The target is a KH domain-containing protein from Nitrospira.

Target sequence: MEKIGDFVLGRVVKALPDRDSYLILVNGTQPFAVLPKQYADRPYRVKDTISAAVYRLGEMYPVLSQRCPHYIRRISESILRPVLADGEVRIRRVATGLRSPFVKIAVESEEGVDPVRLCVPYGQSYASYTRLLVSFVRYSTDLGRFIRNALAPAPVDRIRRIDVFREEQMARVLVPAECKGYFLGKGGMNVALASKLTSMAIELGTEP

Starting nanobody (both chains are numbered sequentially): EVQLVESGGGLVQAGGSLRLSCVASGINIAKNIMAWYRQPPGNERDWVATILLEFTSYADSVKGRFTVSRDNAKNTLYLQMNSLEPEDTATYYCWDPANRIWGQGTLVTVSS

In silico complex, binder last:
Amino acid sequence: MEKIGDFVLGRVVKALPDRDSYLILVNGTQPFAVLPKQYADRPYRVKDTISAAVYRLGEMYPVLSQRCPHYIRRISESILRPVLADGEVRIRRVATGLRSPFVKIAVESEEGVDPVRLCVPYGQSYASYTRLLVSFVRYSTDLGRFIRNALAPAPVDRIRRIDVFREEQMARVLVPAECKGYFLGKGGMNVALASKLTSMAIELGTEP
Amino acid sequence: EVQLVESGGGLVQAGGSLRLSCVASGINIAKNIMAWYRQPPGNERDWVATILLEFTSYADSVKGRFTVSRDNAKNTLYLQMNSLEPEDTATYYCWDPANRIWGQGTLVTVSS
């Protein structure tokens, strides 16, 4: 029985136009799953082989996703194994978005080591497993610092102030007006992913 | 251009073992999903096994008997087939799903 987060290798059996989905054969001739097109990273044809993770359990079939944090985490654990295996780097959080071409992966390491620098060389390896563009950011237990890091690749050195409101699970990030577009990202996707990654509602403000 | 070349097929008695190889060029098999299929005489190609990273998946009919693996240095995909049965008789194909490229196949005949 498939569980949420399980990694799945399967094959496209047919399109389901009325559900905007693909029907996926997971094992043998019997177990089926559904890959909604909105959760696919590319169009598929019958007999295409796919990898995905179980995103949720449907009434009849598990629902798969190639765009969920579970999928990205599982492929990351394999791709990054050389730096994860000795405990040098740990994957703390993964943020994905339904329509985002990007994902953010928060990584950490022991003191004195830059975990982002250790992971970046493996970034090219993701292209074989996902069309999503991967950004590594440094995890921090200091929530203000984590929010700052999560807003990369925006020019985070230009941030004037971060006000964290832990009880409300929100933060206000004050940036120069000319930088606001970089922090928002295309379609607001950068700030949205940073908010998901940090579990904080991030509001951008500007100063003259 | 992607090319896949299978080898290692042949005649083997029931209960025997055989290892198939698929040498790839034009792709890095270590970083791509790869699969084995087989086509029994007079039938359609049936899925056998899939590998991506450390993840593997097998058809029910071969679970516990077949093992897919790879040698990244040789850019070669393997299928180890143990406890062979006459029903395993087929032409075996290497499959690159991303480029939709088949190898030319290698024939395995299992006699009783």
């Amino acid at each position: 029985m498939e569980k949420i987060g399980d990694f799945v290798l399967g094959r496209v059996v047919k399109a389901l136009p009325d559900r905007d989905s693909y029907l996926i054969l997971v094992n043998g001739t019997q177990p089926f799953a559904v890959l909604p097109k909105q959760y696919a990273d590319r169009p598929y044809r019958v007999k295409d082989t796919i990898s995905a993770a179980v995103y949720r359990l449907g009434e009849m079939y598990p629902v798969l996703s190639q765009r969920c944090p579970h999928y990205i985490r599982r492929i990351s654990e394999s791709i990054l194994r050389p730096v994860l295996a000795d405990g040098e780097v740990r994957i703390r959080r993964v943020a994905t978005g339904l329509r985002s071409p990007f994902v953010k992966i928060a990584v950490e390491s022991e003191e004195g080591v830059d975990p982002v620098r250790l992971c970046v060389p493996y970034g090219q390896s993701y292209a074989s497993y996902t069309r999503l563009l991967v950004s590594f950011v440094r995890y921090s237990t200091d929530l203000g610092r984590f929010i700052r890091n999560a807003l990369a690749p925006a020019p985070v050195d230009r941030i004037r102030r971060i006000d964290v409101f832990r009880e409300e699970q929100m933060a206000r990030v004050l940036v120069p007006a000319e930088c606001k577009g970089y922090f928002l990202g295309k379609g607001g996707m950068n700030v949205a992913l940073a908010s998901k990654l940090t579990s904080m509602a991030i509001e951008l403000g500007t100063e003259p | 251009e992607v090319q896949l070349v299978e080898s290692g097929g042949g005649l083997v008695q029931a209960g025997g073992s055989l290892r198939l190889s698929c040498v790839a060029s034009g792709i890095n098999i270590a970083k791509n999903i790869m699969a084995w299929y087989r086509q029994p005489p007079g039938n359609e190609r049936d899925w056998v096994a899939t590998i991506l990273l450390e993840f593997t998946s097998y058809a029910d009919s071969v679970k516990g008997r077949f093992t897919v693996s790879r040698d990244n240095a040789k850019n070669t995909l393997y299928l180890q087939m143990n406890s062979l049965e006459p029903e395993d008789t087929a032409t075996y194909y290497c499959w690159d799903p991303a480029n939709r490229i088949w190898g030319q196949g290698t024939l395995v005949t299992v006699s009783s």

Every structure and binding outcome here comes from prediction, not experiment.

The first mutant is L52F, in the binder's CDR2, where the leucine packs against target F7, L9 and Y129. Here L52F raises predicted binding by a wide margin. The ring keeps L9 and Y129, gives up F7 and reaches target S51 and I75, while binder F55 picks up L9. It probably fills this largely hydrophobic patch better, outweighing a backbone hydrogen bond lost between binder K31 and target S128. L52F becomes the running best.

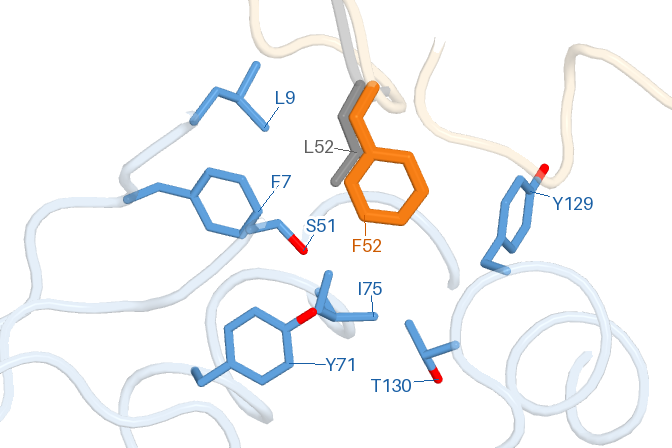
L52F among target F7, L9, S51, I75 and Y129, with the old side chain gray, the new one orange and the target's residues blue. The close-ups each come from a single predicted structure, whose polar contacts are dashed; the discussion ignores those that don't recur across predictions.

Next comes A30L+F55Y. Binder A30, in CDR1, only grazes target Y129, while F55, in CDR2, lies against target F7, L9 and R74. The variant's predicted affinity is lower than the running best's. L30 still only grazes Y129, and Y55 loses R74. The added hydroxyl may fit poorly there, though either change could be responsible.

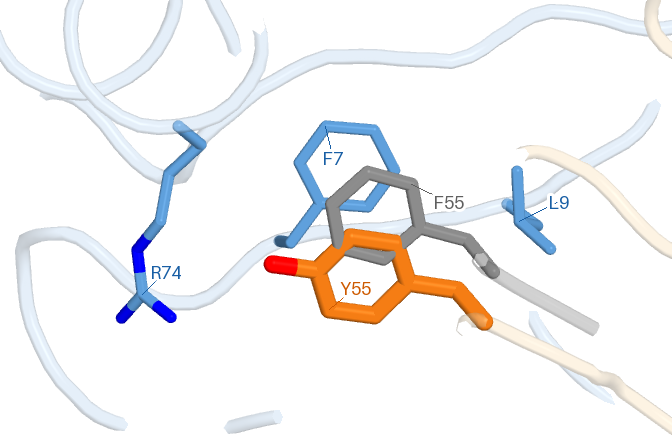
F55Y with target F7, L9 and R74.

I33L changes a CDR1 residue resting on target strand residues T49 and I50. Versus the running best, it is predicted to bind far worse. Leucine keeps both contacts, and binder framework residue Y37 gains a hydrogen bond to the target K47 backbone, but binder T50 leaves target L9 and binder P97 leaves target T49. In this background, moving the side chain's branch point seems to unsettle its neighbors.

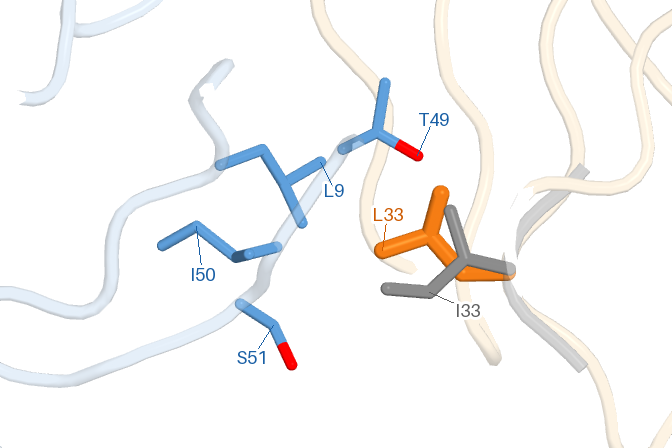
I33L with target L9, T49, I50 and S51.

In CDR3, P97Q replaces a proline that packs on target T49. Modeling suggests that the binder gains affinity. Glutamine packs against target D48 and T49 and hydrogen-bonds to D48 and the T49 backbone, and binder T50 now touches T49 too. An amide can both donate and accept hydrogen bonds, which likely suits this polar stretch of strand better than proline's ring. P97Q joins L52F in the running best.

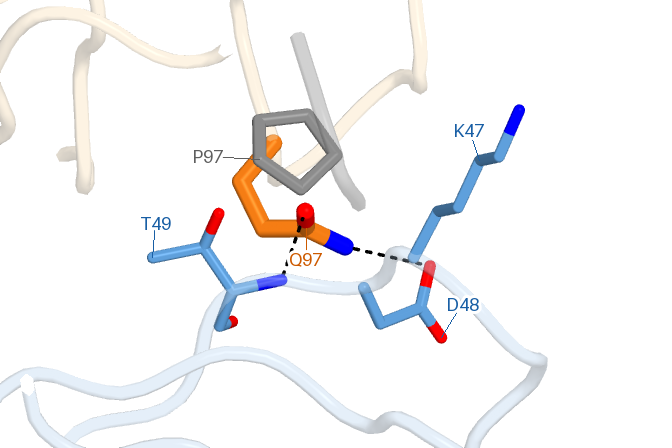
P97Q beside target K47, D48 and T49.

K31I+I33A alters two CDR1 residues, the lysine lying on target Y129 and the isoleucine on target T49 and I50. Where these changes are made, predicted affinity falls sharply. I31 merely brushes target S125, S128 and Y129, A33 touches Y129 instead of the strand, and binder Q97 loses its hydrogen bond to target D48. Alanine is plausibly too small to cover the strand, but K31I may share the blame.

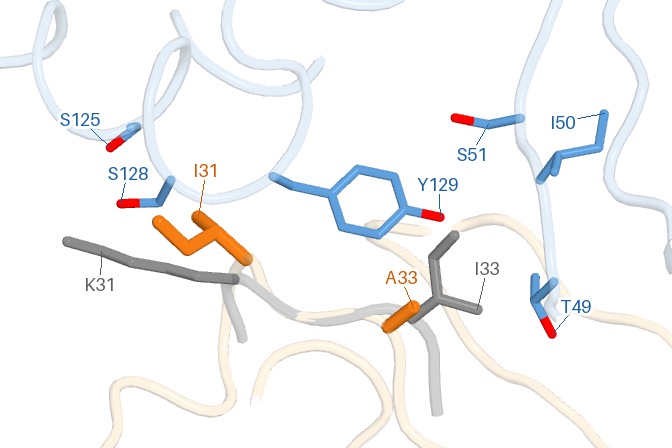
K31I+I33A with target T49, I50, S125, S128 and Y129.

T50S+R100G trims two binder side chains. T50, in CDR2, packs on target L9 and T49; R100, in CDR3, forms a salt bridge with target D48 and lies against the like-charged target R45. Following these changes, the binder is expected to bind more weakly. S50 hydrogen-bonds to T49 but leaves L9, G100 makes no lasting contact, and Q97 loses its bond to D48. New contacts from binder S57 and D60 apparently cannot make up for the missing methyl group, the missing salt bridge, or both.

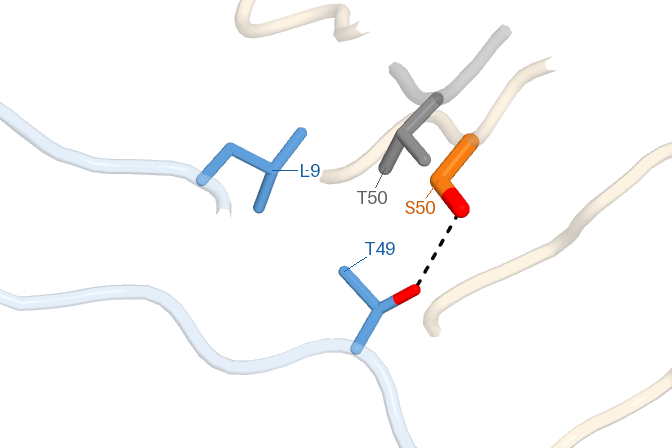
T50S with target L9 and T49.

N32V changes a CDR1 asparagine with no stable hold on the target. Here the change lowers predicted binding. Valine makes no stable contact either, yet binder I33, T50 and Q97 lose contacts with target I50, L9 and D48, respectively. The effect looks indirect, perhaps because asparagine helps shape the loop.

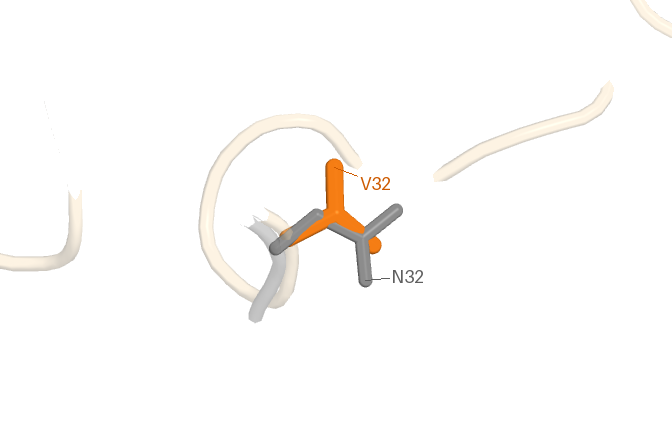
N32V, with no target residue close enough to be drawn.

I33L+Q97D changes the binder isoleucine on target T49 and I50 and the glutamine bonded to target D48 and the T49 backbone. This variant's computed affinity is far below the running best's. L33 keeps its contacts. D97 hydrogen-bonds to T49 and forms a salt bridge with target R42, but puts a negative charge beside D48, while binder R100 comes close to R42. Repulsion is a reasonable suspect, although I33L alone was already costly in the earlier background.

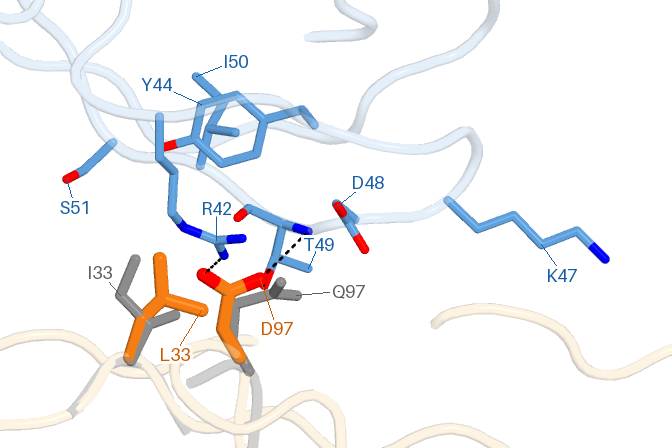
I33L+Q97D with target R42, D48, T49 and I50.

L53P replaces a CDR2 leucine that packs against target helix residue S78 and loop residue Y129. Versus the running best, the mutant is predicted to bind far worse. The model cannot place it on the target with confidence, so there are no new contacts to interpret. Proline may both remove useful packing and distort the loop.

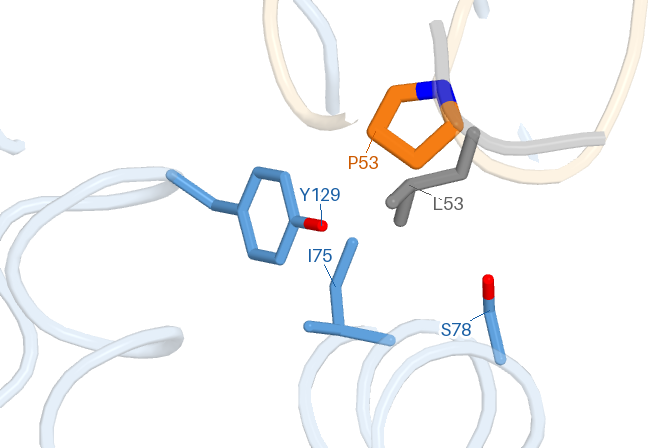
L53P laid onto the earlier design's pose, with target I75, S78 and Y129.

T56R, also in CDR2, changes a threonine that only skims target L9. Modeling suggests that the binder roughly retains its affinity. Arginine skims L9 in the same way, and binder T50 slips off target T49 at little apparent cost. The side chain is probably mostly exposed to solvent. The change is not kept.

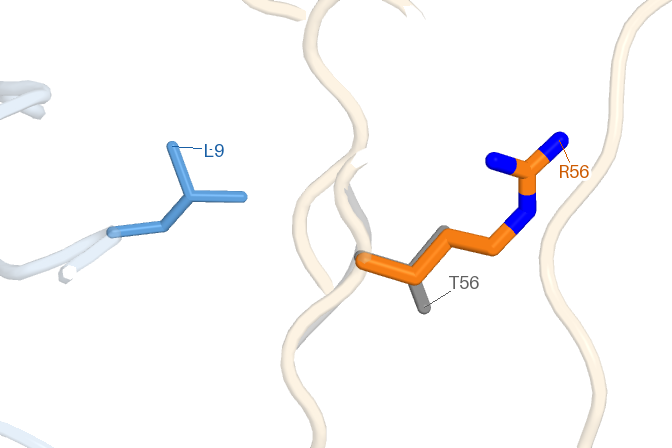
T56R near target L9.

Q97H returns to the binder glutamine that bonds to target D48 and the T49 backbone. Where this change is made, predicted affinity drops steeply. Histidine hydrogen-bonds to target R42 and T49, keeps the backbone bond and packs on target Y44, but no longer engages D48; binder T50 also loses T49. The rigid ring seems unable to reproduce glutamine's hold on D48, and its new bonds do not compensate.

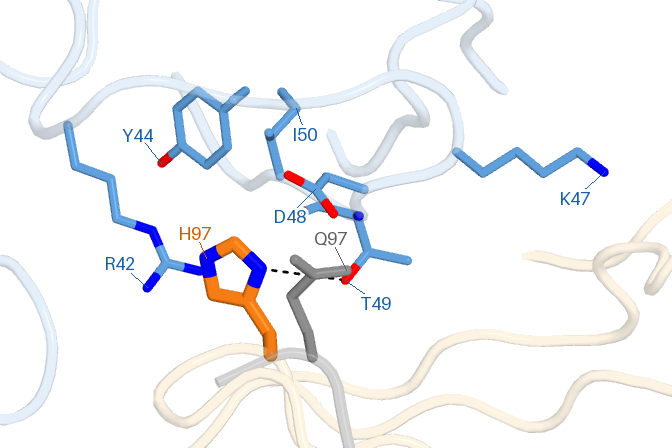
Q97H with target R42, Y44, D48 and T49.

S57R changes a CDR2 serine that sits against target L9. Following this change, the binder is expected to bind more weakly. Arginine keeps L9 and adds hydrogen bonds to target N27 and the F7 backbone, but binder T50 and E54 lose their packing on target T49 and S78. Making room for the long side chain may shift CDR2.

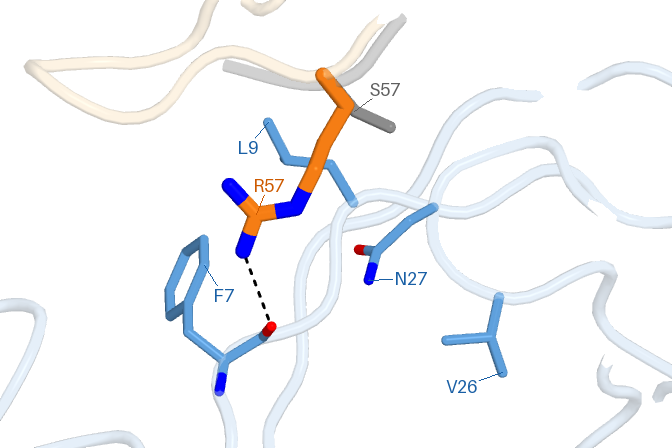
S57R with target F7, L9 and N27.

A30S+I33L pairs changes at the binder alanine grazing target Y129 and the isoleucine on target T49 and I50. Here the pair keeps predicted binding about steady. S30 makes no lasting contact, while L33 now reaches Y129 as well. Binder K31 moves from Y129 to target S125, F52 trades target L9 for T130, and Y37 bonds to the target K47 backbone. The cost of leucine at 33 thus appears to depend on its surroundings. Neither change is kept.

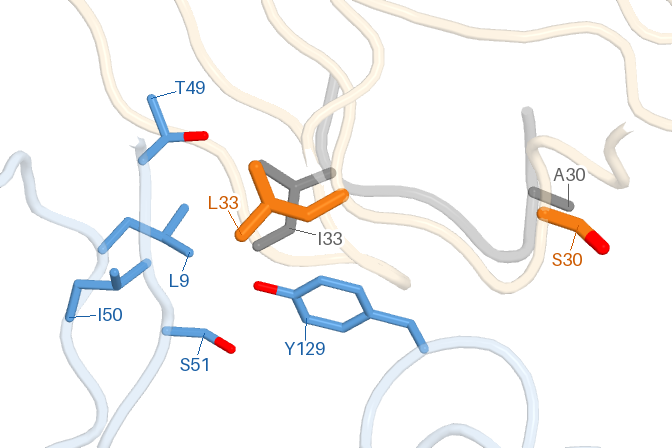
A30S+I33L with target T49, I50 and Y129.

T50Y puts a large ring in place of the binder threonine packed on target L9 and T49. The variant's predicted affinity is much lower than the running best's. Tyrosine hydrogen-bonds to T49 but loses L9, and binder I33, W47 and F52 come away from target I50, R11 and L9, respectively. The ring probably wedges the surfaces apart.

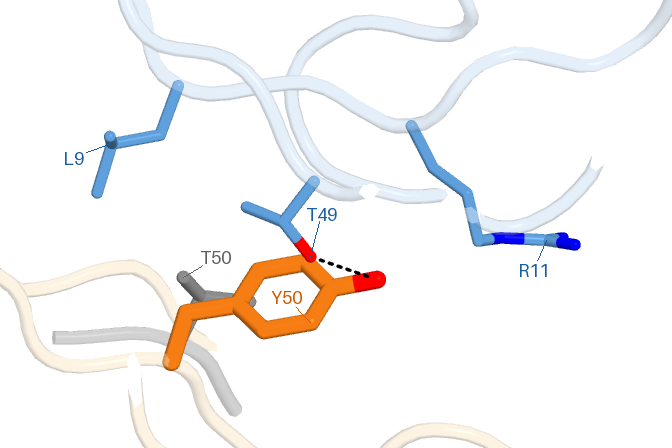
T50Y with target L9, R11 and T49.

T56I again changes the binder threonine skimming target L9. Versus the running best, it is predicted to bind about equally well. Isoleucine gets no better purchase on L9, which fits a peripheral position indifferent to charge or hydrophobicity. The threonine stays.

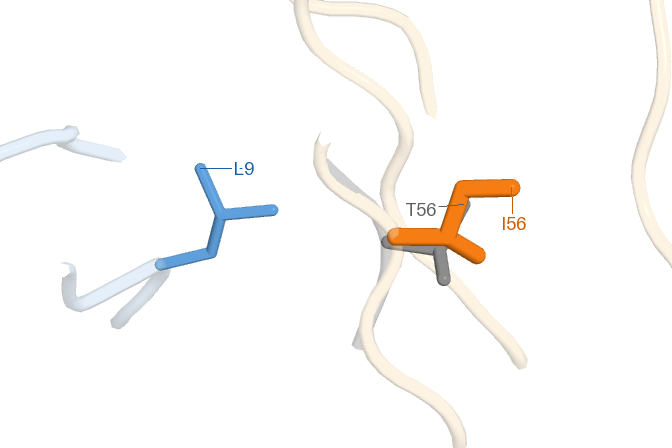
T56I near target L9.

I33L+S57D changes the binder isoleucine on target T49 and I50 and the serine against target L9. Modeling suggests that the binder gains affinity. D57 keeps L9 and both packs against and hydrogen-bonds to target N27. L33 adds target Y129, and binder Y37 contacts target T49 and the K47 backbone, while K31 moves to target S125 and F52 leaves L9. Aspartate may reach N27 without the disruption arginine seems to cause, but S57D is never tried alone, so the credit belongs to the pair. Both changes are kept.

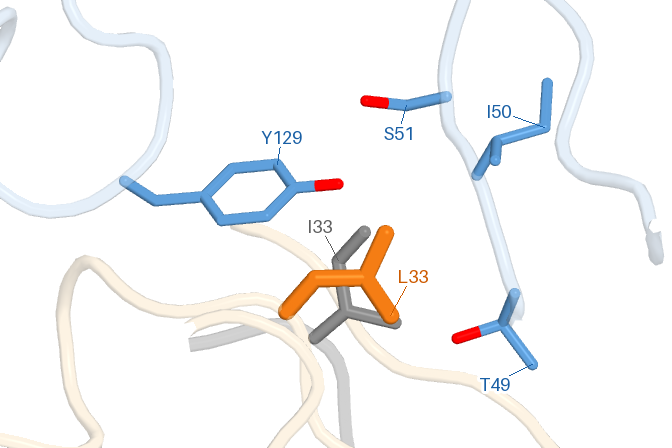
I33L with target T49, I50, S51 and Y129.

The best design overall carries I33L+L52F+S57D+P97Q. It is predicted to bind far better than the start, with a confidently modeled interface.

Final sequence: EVQLVESGGGLVQAGGSLRLSCVASGINIAKNLMAWYRQPPGNERDWVATIFLEFTDYADSVKGRFTVSRDNAKNTLYLQMNSLEPEDTATYYCWDQANRIWGQGTLVTVSS

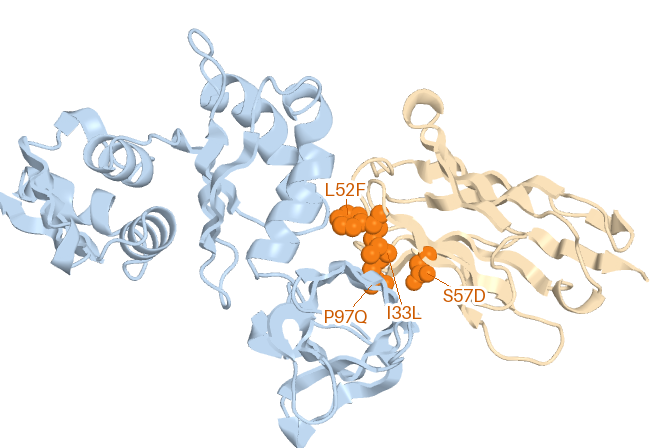
The final complex, with the target pale blue, the binder pale orange and the side chains that differ from the start as orange spheres.

The predictions favor a hydrophobic CDR2 against this target: phenylalanine at binder 52 on target S51, Y129 and T130, leucine at 53 on the helix at I75, S78 and I79, and phenylalanine at 55 on F7 and R74. Binder E54 adds a salt bridge to target R81, and W47 rests on target R11, though neither is varied.

Along target D48 to I50, they favor glutamine at binder 97, with R100 retained to pair with D48, and a branched aliphatic residue at 33. Leucine there comes out ahead only alongside aspartate at 57, which bonds to target N27. Binder 50 does best as a compact threonine against target L9, N32 is worth keeping despite lacking a stable contact, and 56 tolerates both replacements tried.

The predictions argue against proline at binder 53, tyrosine at 50, arginine at 57 and histidine at 97 and, less certainly because they come in pairs, against alanine at 33 and aspartate at 97. Extra hydrogen bonds tend not to pay when they cost the surrounding packing.